# Fitting a minibinder to a TetR-type domain

How can a small protein grip a surface that mixes charged and greasy side chains? Covering nonpolar groups can favor binding, but charges stripped of water need partners. A site on an HTH tetR-type domain-containing protein from Alphaproteobacteria poses this problem for a 63-residue minibinder. Every structure and outcome here is computed, with nothing measured at the bench.

Target: MARPKTIDREKVLECAEQVVQRSGASALTLDAVARQAGITKGGLQYCFGNKDDLIAALVERWITAFDMQAALHGGPDASPLARARAYVRVCSQIDDATRARMAGMLVTLLQSPRHLQRIRQWYAGWFGLDPATPAGAHPAEQVRIRTLLFAAEGAFFLRSLGFIDMAQAQWDSVFADIQTLLSTPAPAM

Starting binder: EYNLEAVARYAERKIERAEEEGGDPDAADRPEQIRRTLRAFGFSPEQIERVLEMYAERERRRR

A model of the two together, with the target as the first chain:
Amino acid sequence: MARPKTIDREKVLECAEQVVQRSGASALTLDAVARQAGITKGGLQYCFGNKDDLIAALVERWITAFDMQAALHGGPDASPLARARAYVRVCSQIDDATRARMAGMLVTLLQSPRHLQRIRQWYAGWFGLDPATPAGAHPAEQVRIRTLLFAAEGAFFLRSLGFIDMAQAQWDSVFADIQTLLSTPAPAM
Amino acid sequence: EYNLEAVARYAERKIERAEEEGGDPDAADRPEQIRRTLRAFGFSPEQIERVLEMYAERERRRR
Repeated sequence: MARPKTIDREKVLECAEQVVQRSGASALTLDAVARQAGITKGGLQYCFGNKDDLIAALVERWITAFDMQAALHGGPDASPLARARAYVRVCSQIDDATRARMAGMLVTLLQSPRHLQRIRQWYAGWFGLDPATPAGAHPAEQVRIRTLLFAAEGAFFLRSLGFIDMAQAQWDSVFADIQTLLSTPAPAM
Repeated sequence: EYNLEAVARYAERKIERAEEEGGDPDAADRPEQIRRTLRAFGFSPEQIERVLEMYAERERRRR
């Protein structure tokens, strides 16, 4: 008799993020998300069959957001160096709320082979670790890029996990230094 | 400056991949799929229209 409202898939995912933000990953259930979105659980299940599919959609949403921002900054036919600079820029610009949501889901993602595989695939693409995809950069440039991507990722992870605390100006300076090092020829080894 | 062409290409590949994996079967609405995707990721209406213009131009060249 009652018809479900037209369901905005993106709005549902925003509500799922709010549940994780407020109450952690263990609170992420189809019921909790449906309540947050103001729809029935049946309506939610029409969009997302189960919790695992909902988490997969959240992972895809975070990956897509990052990759679109990186594309926006990288330019057409981005060289490996231009892609690396875009990565570092986007990594530095991720806001506190997004970092907190990602950190709150970390254990859940690490315990799921499906979600971990998707995350590994994404990192492999950016870090040049996928054996099916050539690195595309000269060996010396490849070493510099990979090292500085790990540096940016390390800073991002440590801050996201709350293991370090930096004023915004200090954070900006760290990432500006990484950008400068990316543009500088590799040091003599 | 922002590279809207790179964003457009990414969005198109994302939509194509989702269709191949059993996503939305209505490929005839590709411009609307692109618009919805970019809106979801915070692009302005002006940016979205610029992307749709690039898409239409590429579609004419492919044909």

Each mutant is compared with the baseline, the best design so far, and only improvements carry forward. Residues belong to the binder unless marked as the target's.

## The binder's helices

What do R39→E in helix 2 and M54→V in helix 3 do together?

Prediction: The mutant ranks worse. Neither it nor the starting binder docks convincingly, so contacts offer no explanation.

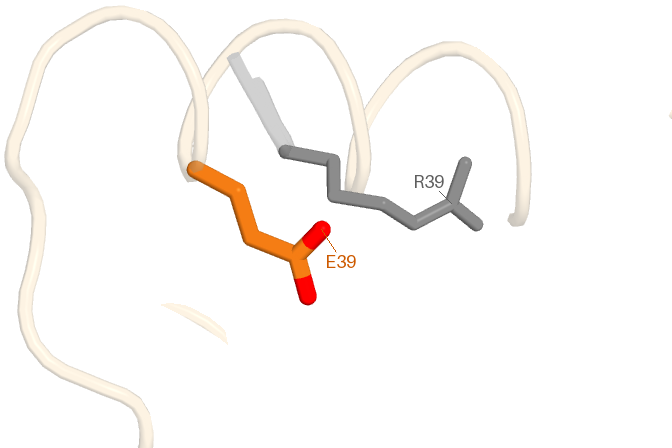
R39→E, with no target residue near enough to draw; close-ups show old side chains in gray, new ones in orange and target residues in blue. The close-ups each come from a single predicted structure, whose polar contacts are dashed; the text goes by what most predictions agree on, which may be fewer bonds.

What about R39→E alone?

Prediction: The charge reversal is neutral, and the pose remains uncertain. This suggests that the previous loss involves M54→V.

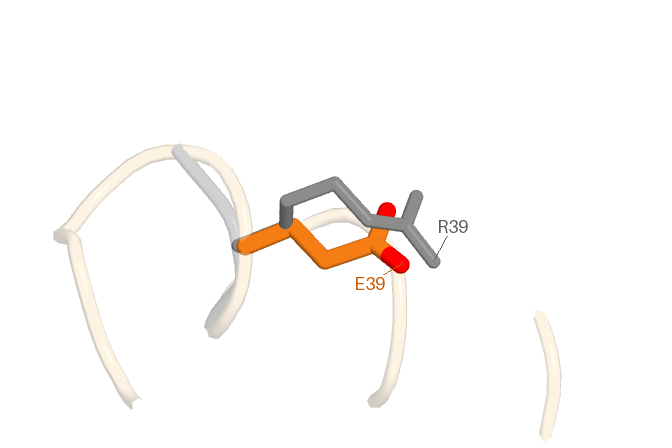
R39→E, with no target residue in range.

How do V7→L and E19→R in helix 1 fare with F41→A in helix 2?

Prediction: They score below the baseline. Without a reliable pose, the cause stays open.

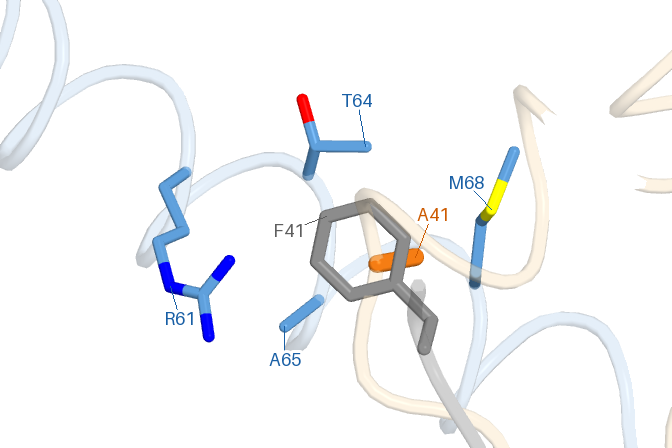
F41→A beside target R61, T64, A65 and M68.

What follows from K14→Y in helix 1, P25→N in the following loop and A40→S in helix 2?

Prediction: The modelled interface improves greatly, giving a new baseline. A defined pose appears, with Y14 hydrogen-bonding to target E10 and lying against target E60, R61 and T64. S40 hydrogen-bonds to target E14 and R61, while N25 only grazes the target. Tyrosine's ring and hydroxyl plausibly suit these long, charged side chains, though no substitution is tested alone.

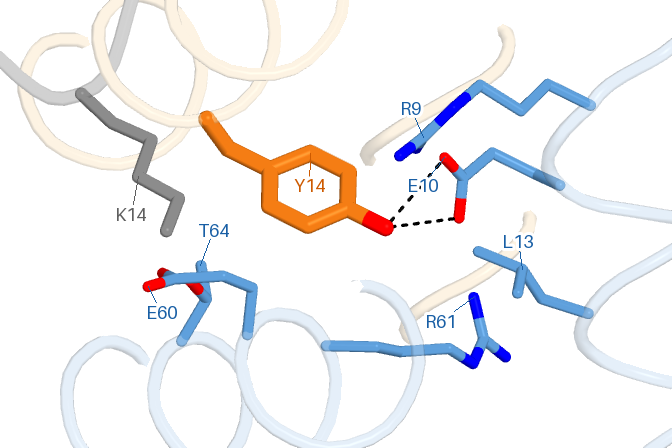
K14→Y among target R9, E10, L13, E60, R61 and T64.

## Helix 1 and the N-terminal loop

What happens with L4→F and E19→V, both in helix 1?

Prediction: The pair comes out ahead and is kept. F4 rests on target L72, which leucine only brushed, while position 19 has no lasting contact either way. F41 and F43 also gain contacts with target Q69. Fuller nonpolar packing is a plausible, unisolated cause.

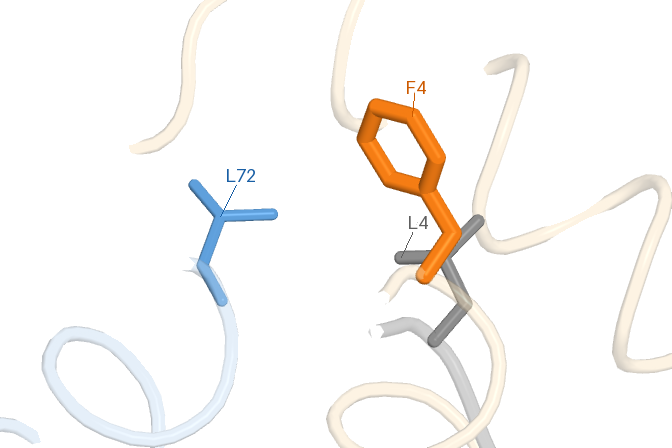
L4→F beside target L72.

Does R9→E in helix 1 matter?

Prediction: The ranking hardly moves. Neither side chain steadily engages the target, probably explaining the indifference.

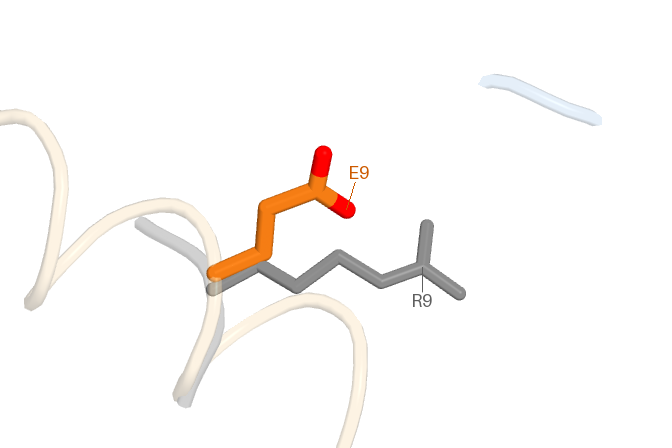
R9→E, with no target residue close enough to show.

How does Y2→R in the N-terminal loop combine with L38→Y in helix 2?

Prediction: The mutant falls far behind and loses its defined pose. Y2 had covered target L72 and H73, and L38 had skimmed target M68. Both substitutions add polarity near greasy residues, and either could be responsible.

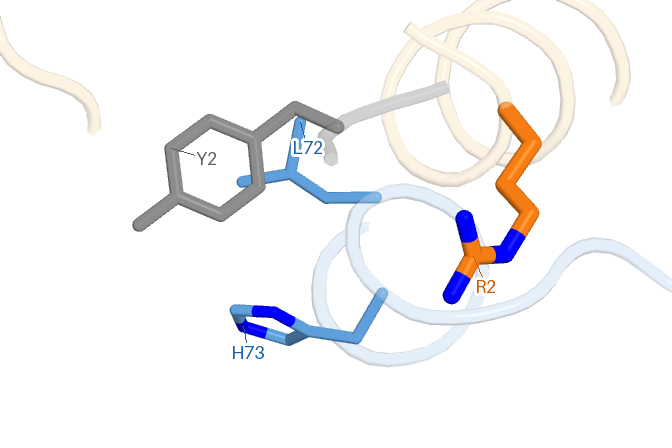
Y2→R near target L72 and H73, overlaid on the baseline's pose.

## The connecting loop and the helix faces

What does D24→F do in the loop between helices 1 and 2?

Prediction: It ranks better and joins the baseline. Aspartate lay against target T6, whereas phenylalanine leans on target E10 and hydrogen-bonds through its backbone to target D8. Removing a negative charge near two acids probably helps. V7 also gains packing on target M68.

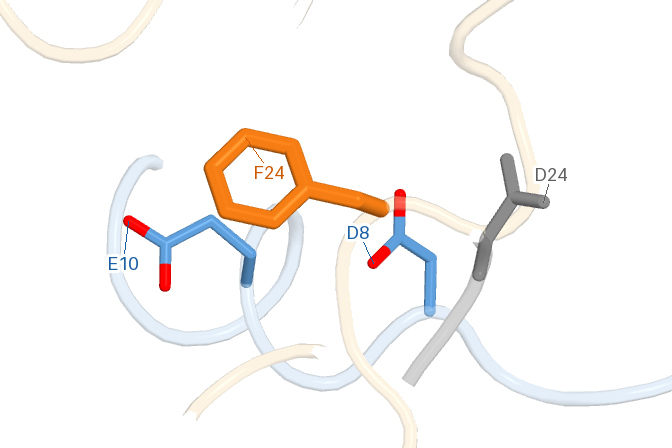
D24→F beside target D8 and E10, with the earlier binder overlaid on the mutant's pose.

What about Y2→L with S40→D?

Prediction: The combination is neutral. L2 still covers target L72 but misses target H73. D40 trades serine's hydrogen bond to target R61 for a salt bridge, yet sits near the negative target E14, so attraction and repulsion may cancel.

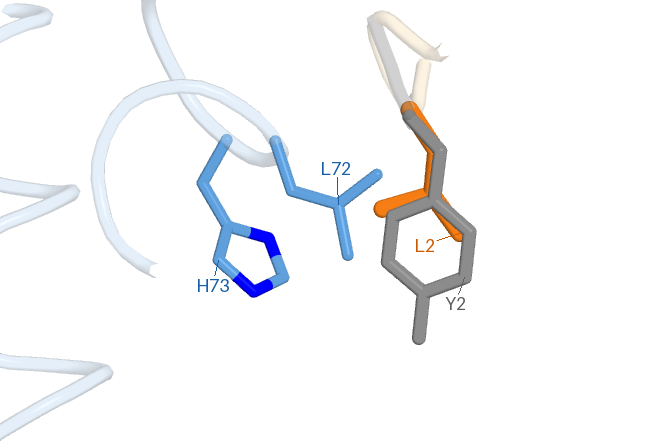
Y2→L beside target L72 and H73.

What do N25→S and F43→A, in separate loops, change?

Prediction: The modelled interface deteriorates sharply. N25 had packed on target T6 and D8 and hydrogen-bonded to the backbone of target I7, all of which serine merely grazes. Alanine gives up F43's packing on target M68, Q69 and L72. Both replacements seem too short, though their shares of the loss are unknown.

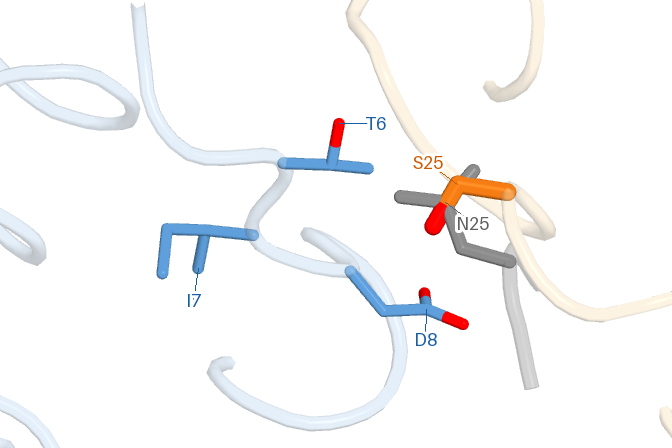
N25→S beside target T6, I7 and D8.

How do E1→F at the N-terminus and L38→F fare?

Prediction: They score level with the baseline. Position 1 still only brushes target L72. F38 now packs on target M68, but V7 and A11 lose their contacts with it, suggesting an even exchange.

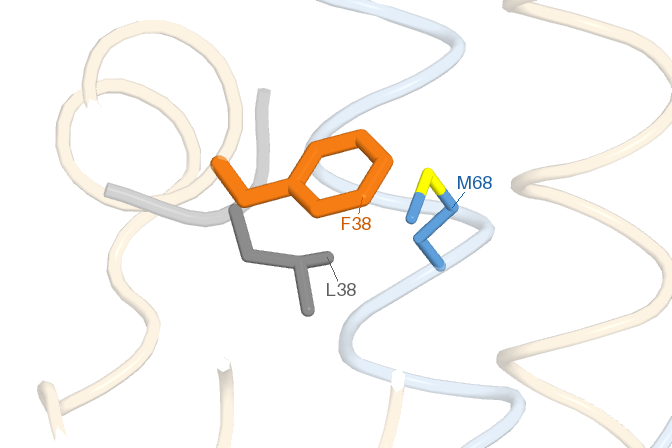
L38→F beside target M68.

What is the effect of R36→V in helix 2?

Prediction: It is deleterious. Arginine formed salt bridges with target D8 and E14, while valine scarcely reaches the former. This acidic patch appears to favor a long, positive side chain.

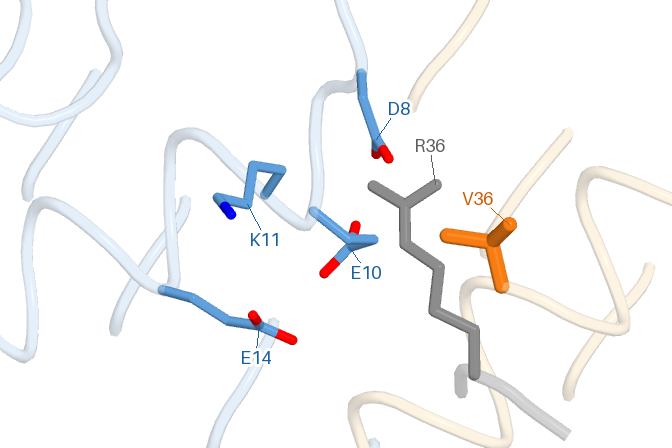
R36→V near target D8, E10, K11 and E14.

What happens when Y2→N accompanies A11→R in helix 1?

Prediction: The mutant scores far below the baseline, with no dependable pose. Asparagine removes the ring that covered target L72 and H73, and arginine puts bulk and charge where alanine met target M68. Either might disrupt the packing.

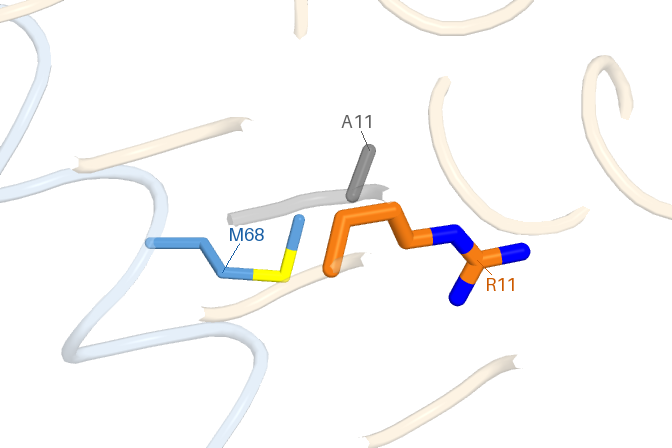
A11→R beside target M68.

What does D26→Y do in the connecting loop?

Prediction: It ranks worse. Tyrosine removes a like-charge pairing with target D8 and packs on target R9. However, E21 loses its contact with that arginine, F24 its backbone bond to target D8, and V7 its packing on target M68. These losses may outweigh the local gain.

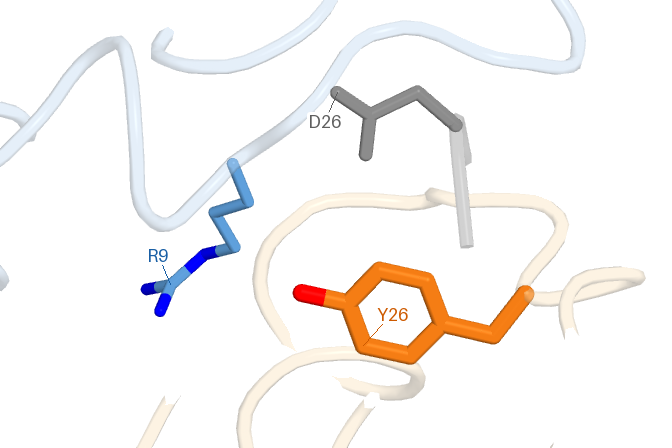
D26→Y beside target R9, with the baseline overlaid on the mutant's pose.

What about N25→D, D26→H and S40→E together?

Prediction: They come out far behind. D25 shifts to target K5, giving up asparagine's bond to the backbone of target I7. H26 has no steady contact, and F24 again loses its backbone bond. E40 pairs with target R61 but approaches target E14. Since the similar D40 appeared in a neutral mutant, the loop is the likelier cause.

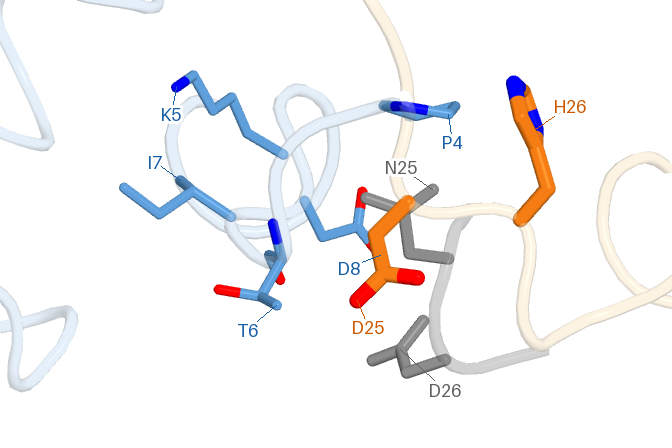
N25→D and D26→H near target P4, K5, T6, I7 and D8.

What comes of E1→S with Y10→A in helix 1?

Prediction: The pair is beneficial and is kept. Position 1 still just skims target L72. A10 retains tyrosine's contact with target M68 but drops those with target D67 and A71. Elsewhere, D29 gains a salt bridge to target K11, and N25 and Q33 gain hydrogen bonds to target D8, whose bridge to R36 is lost. The smaller residue may let the binder settle differently, although E1→S could contribute.

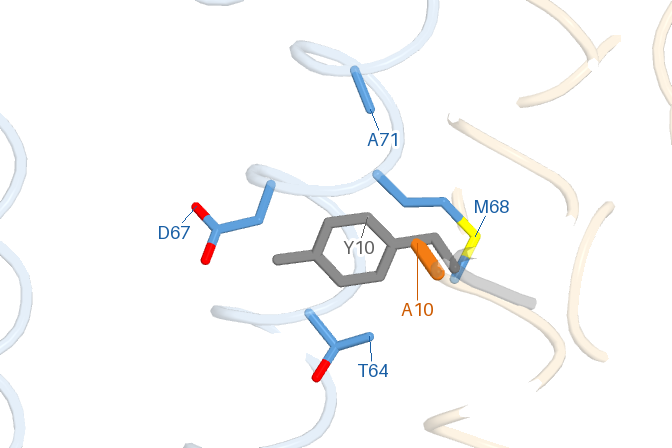
Y10→A beside target T64, D67, M68 and A71.

## The whole interface

The best design carries E1→S, L4→F, Y10→A, K14→Y, E19→V, D24→F, P25→N and A40→S. It ranks far above the start, with a confidently predicted interface.

Final binder: SYNFEAVARAAERYIERAVEEGGFNDAADRPEQIRRTLRSFGFSPEQIERVLEMYAERERRRR

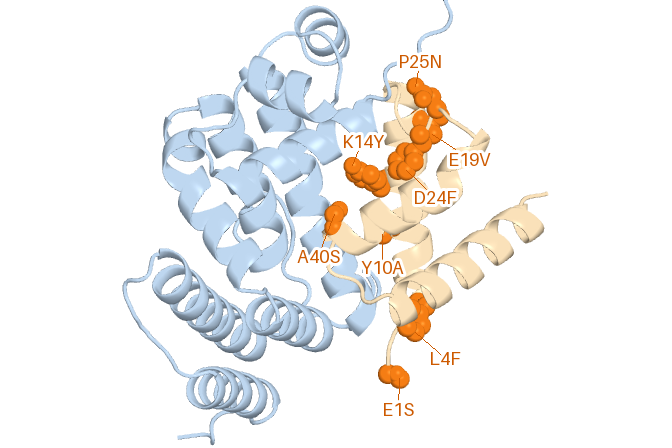
The final complex, with the target in pale blue, the binder in pale orange and substituted side chains as orange spheres.

The predictions favor nonpolar cover over target M68, A71 and L72. Aromatic Y2, F4, F41 and F43 supply broad surfaces, while small A6, V7, A10 and A11 fit against the target helix. Many of these preferences rest on contacts or combined substitutions.

The charged region calls for matched partners: Y14 against target E10 and R61, a small hydrogen-bonding S40 by target R61, and a positive R36 by target E14. E21 and D29 pair with target R9 and K11. In the connecting loop, the models prefer phenylalanine to aspartate at 24, and asparagine at 25 to reach the backbone of target I7.

The predictions discourage shortening R36, putting tyrosine at 26, and combinations that shrink F43 or bring charge to the nonpolar patch. A new contact is worth having only if it outweighs those it displaces.